# An antibody Fv against a bacterial GIY-YIG domain-containing protein

The starting design is an antibody Fv modelled against a helical stretch of a bacterial GIY-YIG domain-containing protein. Every structure and binding outcome described here is a computer prediction, with no measurement behind it.

Target: MLMAFYVYIMANRRNGTLYIGSTDDLARRVFEHQSQVRGFTAKYGCTMLVWFERHETRESALIRERRLKEWLRSWKLMLIEESNPDWRDLGSDFLG

Starting design: VH: EVQLVESGGGLVQPGGSLRLSCAASGFTFDDYIDVWVRQAPGKGLEWVAFIFGSRGSTYYADTMKGRFTISRDNSKNTLYLQMNSLRAEDTAVYYCTRTDLLDNPKTVWGQGTLVTVSS VL: DIQMTQSPSSLSASVGDRVTITCSASSSVEAVYWYQQKPGKSPKPWIYRTSNLESGVPSRFSGSGSGTDFTLTISSLQPEDFATYYCQHVNYKTLTFGQGTKVEIK

Predicted starting complex, target first:
């Protein structure tokens, strides 16, 4: 059984409001963020998946998530732009 | 214990080149901000360039663009600064620094290496 | 690059004095870092993320501020505190140091 865990960042726009989370089902979690009428991502419109990272264990993902939440915003922005300089909504890649 | 040691400084003529090295030891996490900082004699601290994160994105001070290149070799645990087209105003002690991107960020400085640019 | 201006550039003070150093950014910054440097030595990290003391830094030091204006305060100056202090911003893709504040014996 191969389990994958993800740490991810949602945003409302380029250089916008960020939400950081972790999950074992990235596609479902992104859909939930896009569909919710309550909570942080609904309040700020954080519906774009702008960054994610695969982890082999839940512990590794949780540690990474906790550390990223404590990072300066500047570091989070640089992290996103390393792999996604155009701030594409990476969530649309799962709709296929 | 964690340590950074710079090397490669020396006397060089204007227009010349040098490559500075910064050997890192004792670090166990691999998400860093690695910075070259310089200090001209009797002057303040001035950043030169930095490398961000494990993927190693690079950023440069506006005044340094085009002449200096920062790089990192993770297999040798070593940070580099390639300096080309050196000028007298580049005379300074060059320090490397490393900040672990942990819950409580911790920055380590090296002892510095002197670069003198004169005819 | 964002410019960081420290005030004063130097000061003379006596042991026991309250000392305040300011750091002003040309535009809003997320946080500042403070360093202490003694002659002939590398700078030492002193305060991170505006107000958090590095390990081993005495509690007489404090940092505060937001936006463009930040301060480092020493509540009762001690002999070992005579040094040059630098502020540094970290912002999106840039780093800048202030010009330094030299704290000397009166």
């Amino acid at each position: 059984m191969l389990m994958a865990f993800y740490v991810y960042i949602m945003a409302n726009r380029r250089n916008g409001t960020l939400y950081i989370g972790s999950t074992d089902d990235l596609a479902r979690r992104v859909f939930e963020h896009q569909s919710q009428v309550r909570g942080f991502t609904a309040k700020y419109g954080c519906t774009m998946l702008v960054w994610f990272e695969r982890h082999e264990t839940r512990e590794s993902a949780l540690i990474r998530e906790r550390r990223l939440k404590e990072w300066l915003r500047s570091w989070k922005l640089m992290l996103i732009e390393e792999s996604n300089p155009d701030w594409r909504d990476l969530g649309s890649d799962f709709l296929g | 214990e964690v340590q950074l040691v710079e090397s490669g400084g020396g006397l060089v003529q204007p227009g010349g080149s040098l490559r500075l090295s910064c050997a890192a030891s004792g670090f166990t996490f691999d998400d860093y901000i690695d910075v070259w900082v310089r200090q001209a004699p009797g002057k303040g601290l001035e950043w030169v360039a930095f490398i961000f994160g494990s993927r190693g994105s690079t950023y440069y001070a506006d005044t340094m663009k085009g002449r200096f290149t920062i790089s990192r070799d993770n297999s040798k645990n070593t940070l580099y600064l390639q300096m080309n087209s050196l000028r007298a105003e580049d005379t300074a002690v060059y320090y490397c620094t490393r900040t672990d991107l942990l819950d409580n960020p911790k920055t380590v400085w090296g002892q510095g290496t002197l670069v003198t640019v004169s005819s | 690059d964002i410019q960081m201006t420290q005030s004063p550039s130097s000061l003379s003070a006596s042991v026991g004095d309250r000392v305040t150093i300011t750091c002003s950014a040309s535009s809003s910054v997320e946080a500042v870092y403070w360093y202490q440097q003694k002659p002939g030595k590398s700078p030492k990290p002193w305060i991170y993320r505006t107000s958090n003391l590095e390990s081993g830094v005495p509690s007489r030091f404090s940092g505060s501020g937001s936006g463009t204006d930040f301060t480092l305060t020493i509540s009762s100056l001690q002999p070992e505190d005579f040094a040059t202090y630098y502020c540094q911003h970290v912002n999106y893709k840039t780093l800048t140091f202030g010009q330094g504040t030299k704290v000397e014996i009166k």

Numbering is sequential along each chain. Antibody residues are marked heavy-chain or light-chain, and unmarked residues belong to the target.

The heavy-chain loops cover a hydrophobic patch formed by Trp71, Trp75, Met78 and Leu79, and reach Arg64, Arg67 and Glu82 at its edges. The light-chain loops meet Glu70, Leu72, Arg73, Ser74, Leu77, Met78 and Glu81. Each step is compared with the parent, the best design so far.

## CDR-H2 and the hydrophobic patch

Q: What happens with tyrosine in place of heavy-chain Phe52 and aspartate in place of light-chain Glu30? The phenylalanine lies against Trp71, Trp75, Met78, Leu79 and Glu82. The glutamate touches Leu72 and hydrogen-bonds to Arg73 and Ser74.

A: The pair ranks far lower. The tyrosine hydrogen-bonds to the backbone of Trp75 and Leu79 but no longer packs against either tryptophan, and the shorter aspartate keeps only Arg73. Either loss could be responsible.

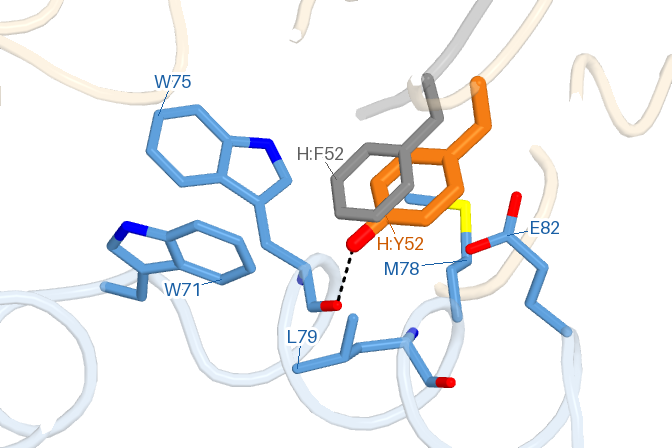
Tyrosine in place of heavy-chain Phe52 near Trp71, Trp75, Met78, Leu79 and Glu82, with the old side chain gray, the new one orange and the target's residues blue. Throughout, dashed lines are the polar contacts of just the one model drawn; the text counts only contacts that most of the models share.

Q: What about leucine in place of heavy-chain Arg55, which rests against Glu82?

A: The ranking hardly moves, and the parent stays. Leucine also rests on Glu82 and adds a hydrogen bond through its own backbone, suggesting that a positive charge is dispensable here.

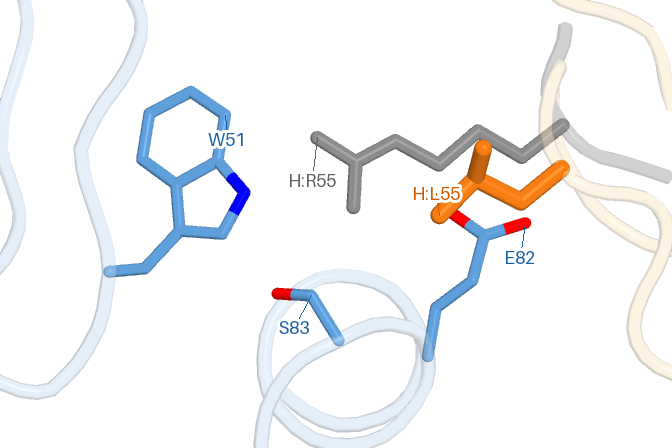
Leucine in place of heavy-chain Arg55, with Trp51, Glu82 and Ser83.

Q: How does the design fare with proline in place of heavy-chain Phe52, the ring on the hydrophobic patch?

A: It ranks far worse, and no reliable binding pose emerges. Proline lacks the broad aromatic face and constrains the backbone, so it may disturb both the packing and the loop.

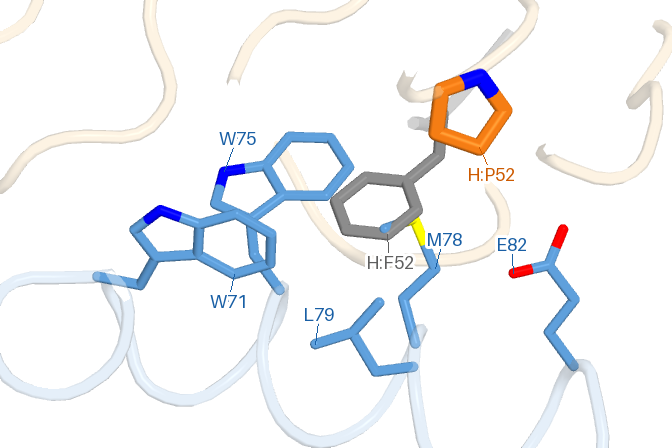
Proline in place of heavy-chain Phe52, with Trp71, Trp75, Met78, Leu79 and Glu82.

Q: And serine in place of heavy-chain Arg55, beside Glu82?

A: The modelled interaction gets much weaker, and the antibody's placement becomes uncertain. Since leucine is tolerated, serine probably lacks the hydrocarbon bulk that leucine and the arginine stem both supply.

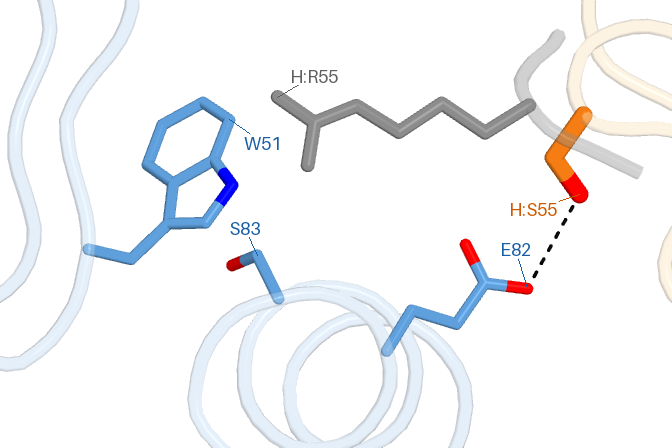
Serine in place of heavy-chain Arg55, with Trp51, Glu82 and Ser83.

## The light-chain loops and neighboring CDR-H2

Q: What follows from tyrosine in place of light-chain Val90 and histidine in place of light-chain Tyr92? The valine only grazes Leu72, Ser74 and Trp75. The original tyrosine lies on Leu77 and Met78 and hydrogen-bonds to Ser74 and Glu81.

A: This design ranks higher and becomes the parent. Light-chain Tyr90 packs against Leu72 and Trp75, while light-chain His92 retains Leu77, Met78 and a hydrogen bond to Glu81. The larger residue at position 90 may fill spare room, though neither mutation is tested alone.

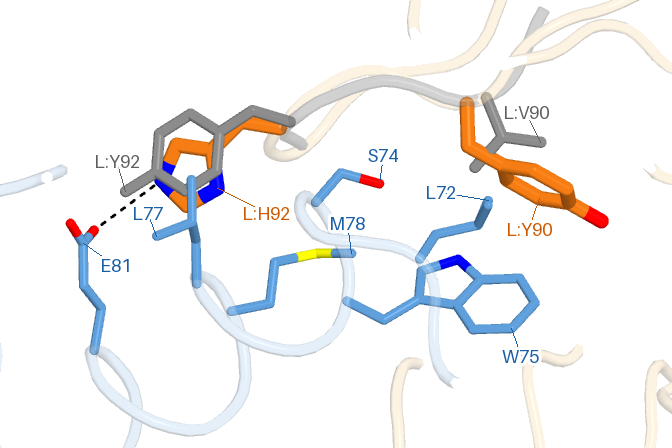
Tyrosine in place of light-chain Val90 and histidine in place of light-chain Tyr92, with Leu72, Ser74, Trp75, Leu77, Met78 and Glu81.

Q: Suppose the design takes histidine in place of heavy-chain Arg55, valine in place of heavy-chain Tyr59 and phenylalanine in place of light-chain His92? The old residues touch Glu82, Met78, and Leu77, Met78 and Glu81, respectively.

A: The combination ranks far lower, with no dependable pose. Phenylalanine cannot make the side-chain hydrogen bond to Glu81, and valine has less reach toward Met78, but the blame cannot be assigned to one mutation.

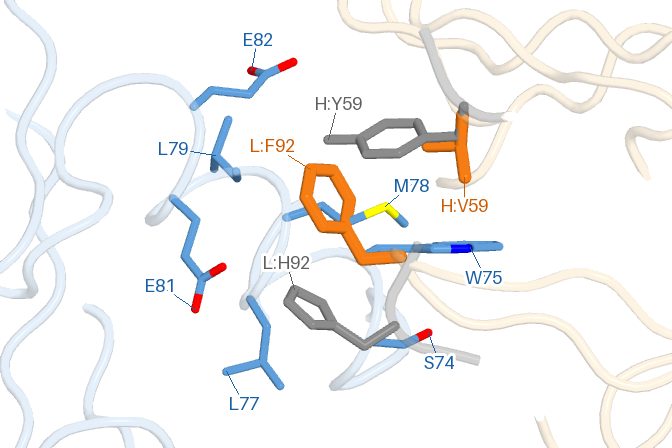
Phenylalanine in place of light-chain His92 and valine in place of heavy-chain Tyr59, laid onto the parent's pose near Leu77, Met78 and Glu81.

Q: What comes of glycine in place of heavy-chain Phe50, which lies on Met78, together with histidine in place of heavy-chain Arg55, next to Glu82?

A: Together they are expected to hurt badly. Histidine still touches Glu82, but glycine makes no lasting contact, and heavy-chain Pro105 loses Trp75. A gap beside Met78 is a plausible cause, although histidine may contribute.

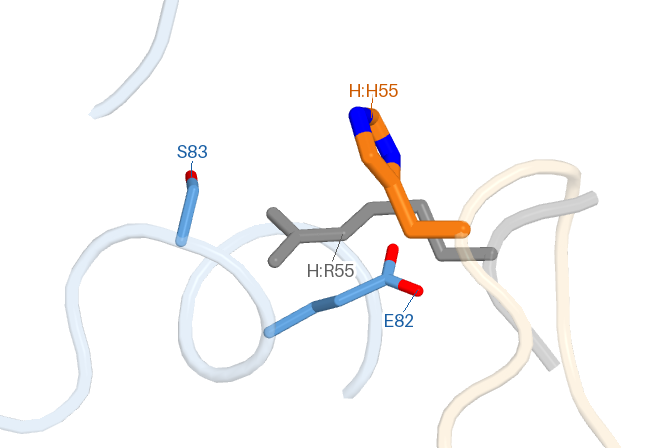
Histidine in place of heavy-chain Arg55, with Glu82 and Ser83.

Q: What is the effect of asparagine in place of light-chain Tyr33, which leans on Leu72?

A: The design ranks about level with the parent, which is kept. Asparagine has no stable contact with the target, so this ring seems to add little, perhaps because light-chain Tyr90 also covers Leu72.

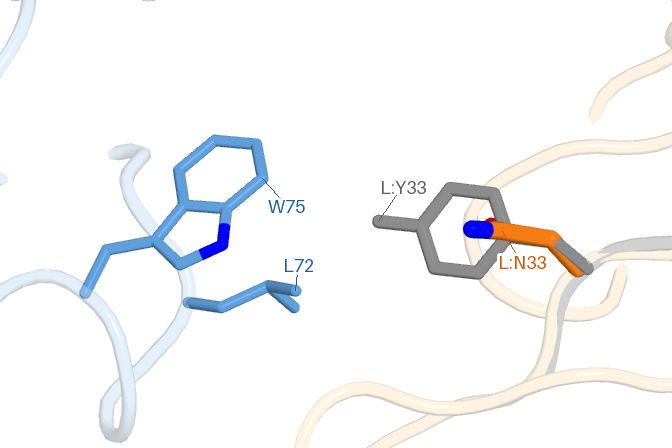
Asparagine in place of light-chain Tyr33, with Leu72 and Trp75.

## CDR-H3 and the CDR2 loops

Q: What does aspartate in place of heavy-chain Leu102, a residue lying against Arg67, do?

A: The modelled interaction gets stronger, and the mutation is carried forward. Aspartate stays against Arg67 and adds a hydrogen bond to Trp71, although heavy-chain Asp103 loses a salt bridge to Arg66. An acidic group probably suits this arginine-rich edge better than a hydrocarbon.

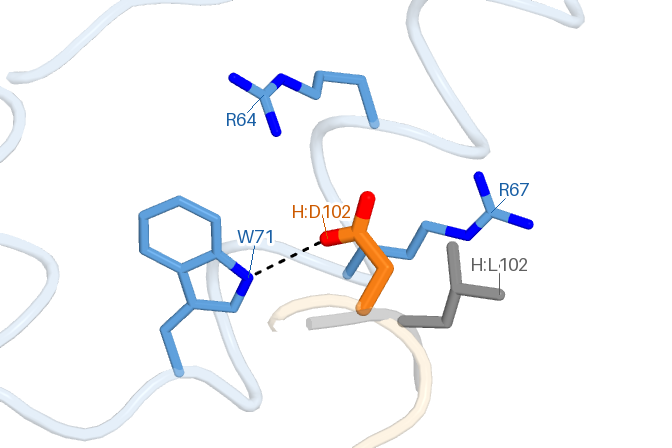
Aspartate in place of heavy-chain Leu102, with Arg64, Arg67 and Trp71.

Q: How about aspartate in place of heavy-chain Gly56, glutamine in place of heavy-chain Tyr59 and lysine in place of light-chain Arg49? The glycine brushes Glu82, the tyrosine lies on Met78, and the arginine hydrogen-bonds to the Glu70 backbone.

A: The result ranks far worse. Lysine preserves the Glu70 bond and touches Leu72, but glutamine lets go of Met78, and heavy-chain Phe52 loses Trp75. Aspartate only skims Glu82. Lost packing and neighboring negative charges are both possible causes.

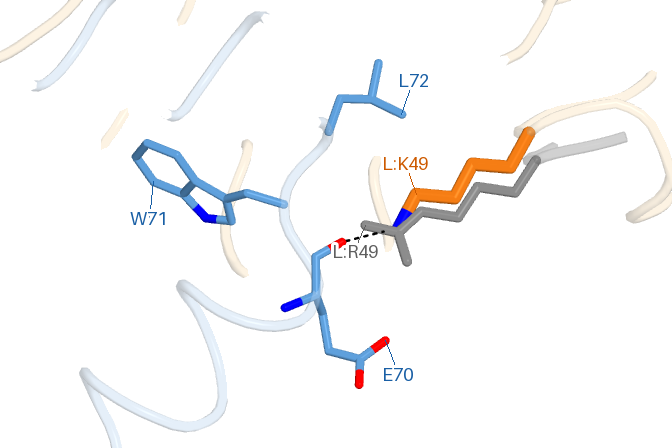
Lysine in place of light-chain Arg49, with Glu70, Trp71 and Leu72.

Q: What if there is tryptophan in place of heavy-chain Phe52 and serine in place of heavy-chain Tyr59? Both original rings touch Met78, and the phenylalanine spans the rest of the patch.

A: The ranking falls steeply, and the complex cannot be modelled with confidence. Tryptophan may be too large for the space, serine too small to reach Met78, or both.

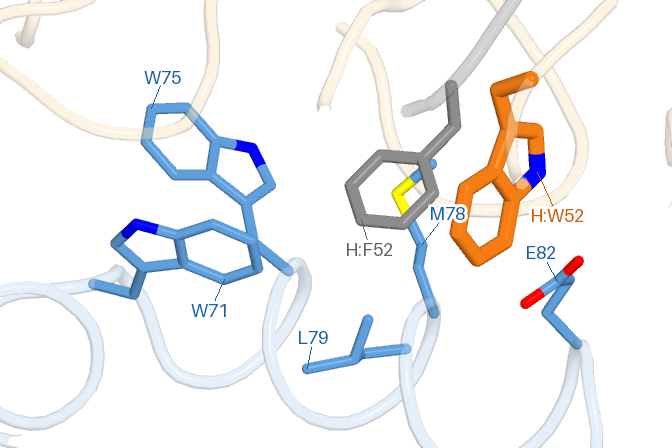
Tryptophan in place of heavy-chain Phe52, with Trp71, Trp75, Met78, Leu79 and Glu82.

Q: Where does the design stand with aspartate in place of heavy-chain Gly56, at the fringe of Glu82, and glutamine in place of heavy-chain Asp102, which meets Arg67 and Trp71?

A: It ranks lower. Glutamine bonds to Arg67 through its own backbone but loses the Trp71 hydrogen bond, while the new aspartate scarcely reaches Glu82. Removing an acid near arginine and adding one near glutamate could each be costly.

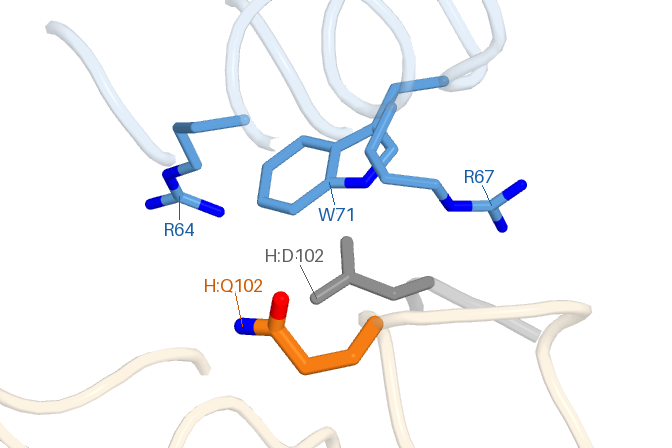
Glutamine in place of heavy-chain Asp102, with Arg64, Arg67 and Trp71.

Q: What results from glutamate in place of heavy-chain Phe52, phenylalanine in place of heavy-chain Tyr59 and asparagine in place of light-chain Arg49? The old residues contact the hydrophobic patch, Met78 and the Glu70 backbone, respectively.

A: This set is expected to hurt greatly and yields no trustworthy pose. A charge on the hydrophobic patch is the likeliest problem, though the other mutations are not separated from it.

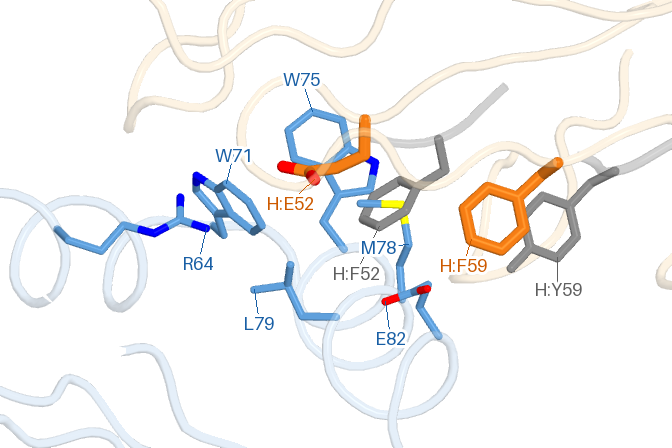
Glutamate in place of heavy-chain Phe52 and phenylalanine in place of heavy-chain Tyr59, near Trp71, Trp75, Met78 and Leu79.

Q: How does leucine in place of heavy-chain Phe52 fare on the surface around Trp71, Trp75, Met78 and Leu79?

A: It ranks far lower, with the binding pose unresolved. Hydrophobicity alone appears insufficient, and the size and flat shape of the phenyl ring probably matter.

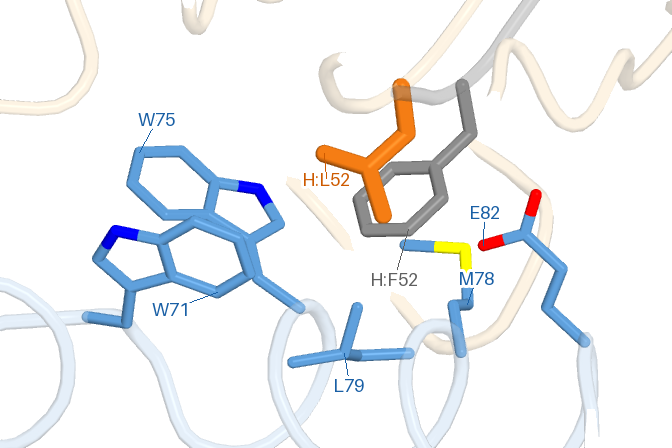
Leucine in place of heavy-chain Phe52, with Trp71, Trp75, Met78, Leu79 and Glu82.

Q: What about proline in place of heavy-chain Asn104, which has no lasting contact with the target?

A: The modelled interaction is essentially unchanged, so the parent remains. Proline makes no steady contact either, and the loop seems to accommodate it.

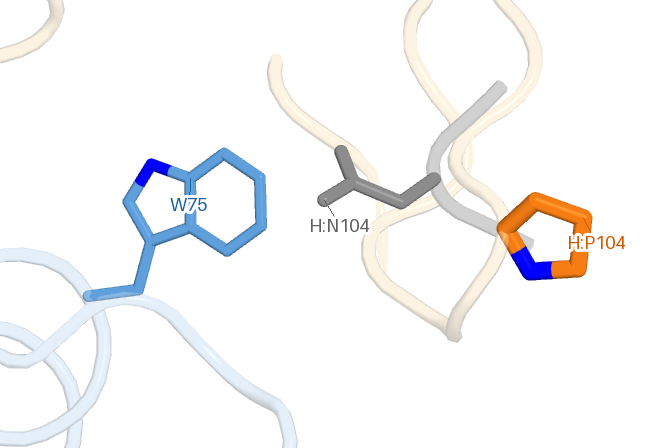
Proline in place of heavy-chain Asn104, with Trp75.

## CDR-H1, CDR-H2 and CDR-L3

Q: What happens with serine in place of heavy-chain Asp31, leucine in place of heavy-chain Arg55 and glycine in place of light-chain Asn91? The aspartate forms a salt bridge with Arg64, the arginine rests on Glu82, and the asparagine grazes Ser74 and Met78.

A: The design ranks better and becomes the parent. Serine hydrogen-bonds to Arg64 and touches Trp71, leucine holds Glu82 by packing and a backbone bond, and glycine remains marginal. Heavy-chain Asp30 and heavy-chain Asp102 gain salt bridges to Arg67, and the light-chain Tyr90 backbone bonds to Ser74. Leucine alone was neutral earlier, so the gain may come from the other mutations or from the combination.

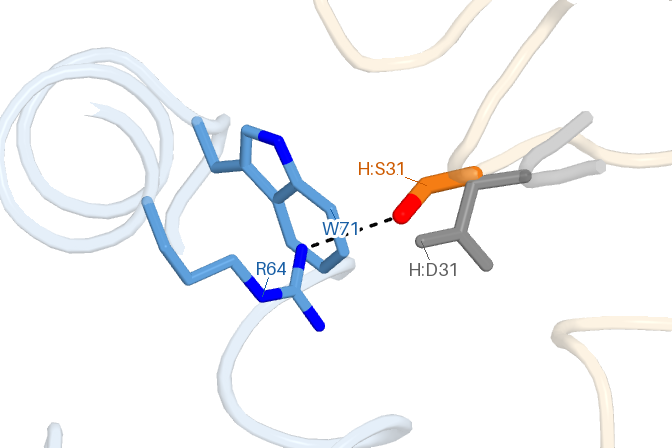
Serine in place of heavy-chain Asp31, with Arg64 and Trp71.

Q: What follows from leucine in place of light-chain Tyr90, which packs against Leu72 and Trp75 and bonds to Ser74 through its backbone?

A: The two rank about equally, and tyrosine is retained. Leucine keeps only Trp75, while light-chain Glu30 regains a hydrogen bond to Ser74. An aromatic ring seems optional here, given a sizeable hydrophobic substitute.

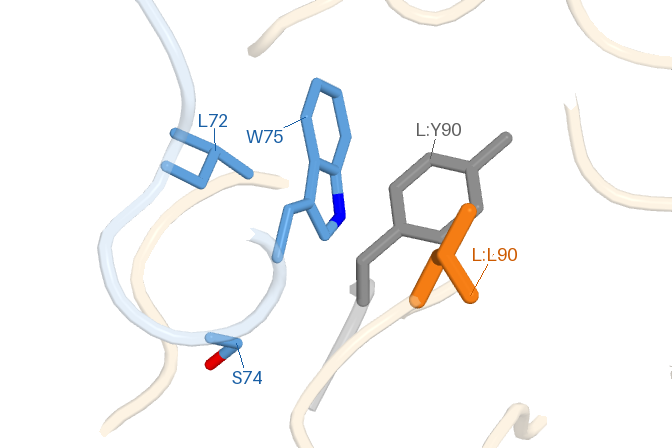
Leucine in place of light-chain Tyr90, with Leu72, Ser74 and Trp75.

Q: And leucine in place of heavy-chain Phe52 with aspartate in place of light-chain Tyr90, two rings that both lie against Trp75?

A: The modelled interaction gets far weaker, and no convincing pose is found. This leucine was already very damaging alone, so the step says little about the aspartate.

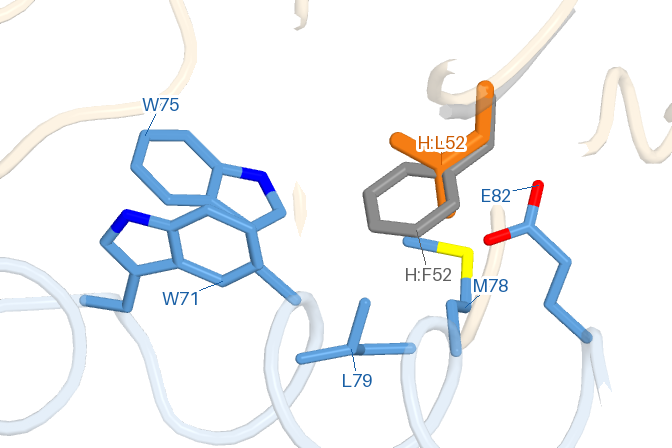
Leucine in place of heavy-chain Phe52, laid onto the parent's pose with Trp71, Trp75, Met78, Leu79 and Glu82.

## The whole interface

The best design carries heavy-chain Ser31, Leu55 and Asp102 together with light-chain Tyr90, Gly91 and His92. It ranks far higher than the start, and its interface is predicted with confidence.

Final design: VH: EVQLVESGGGLVQPGGSLRLSCAASGFTFDSYIDVWVRQAPGKGLEWVAFIFGSLGSTYYADTMKGRFTISRDNSKNTLYLQMNSLRAEDTAVYYCTRTDLDDNPKTVWGQGTLVTVSS VL: DIQMTQSPSSLSASVGDRVTITCSASSSVEAVYWYQQKPGKSPKPWIYRTSNLESGVPSRFSGSGSGTDFTLTISSLQPEDFATYYCQHYGHKTLTFGQGTKVEIK

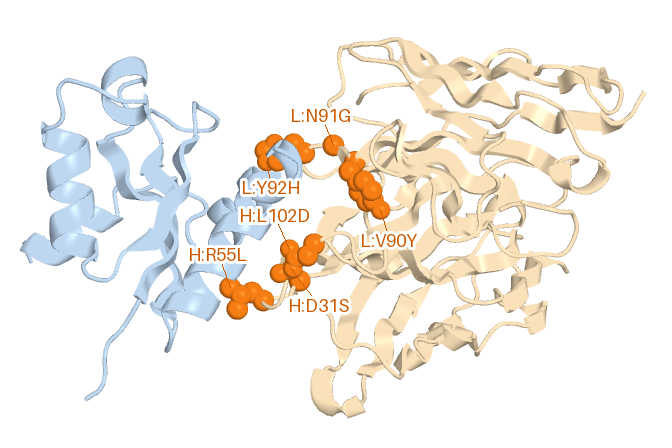
The whole final complex, with the target pale blue, the binder pale orange and the side chains that differ from the start shown as orange spheres.

The predictions favor a hydrophobic center over Trp71, Trp75, Met78 and Leu79, built around phenylalanine at heavy-chain position 52. Every design that replaces it ranks far lower. They also favor keeping heavy-chain Phe50 and heavy-chain Tyr59 against Met78, though that evidence comes only from combined mutations. Light-chain position 90 suits tyrosine or leucine against Trp75.

At the edges, the predictions favor aspartate at heavy-chain position 102, facing Arg67 and Trp71, and leucine or arginine at heavy-chain position 55, against Glu82. With less certainty, they support serine at heavy-chain position 31 near Arg64 and a hydrogen-bonding ring at light-chain position 92 for Glu81. The changes to avoid are any replacement of heavy-chain Phe52, a small residue like serine at heavy-chain position 55 and, more tentatively, stripping the rings from around Met78 or adding an acid beside Glu82.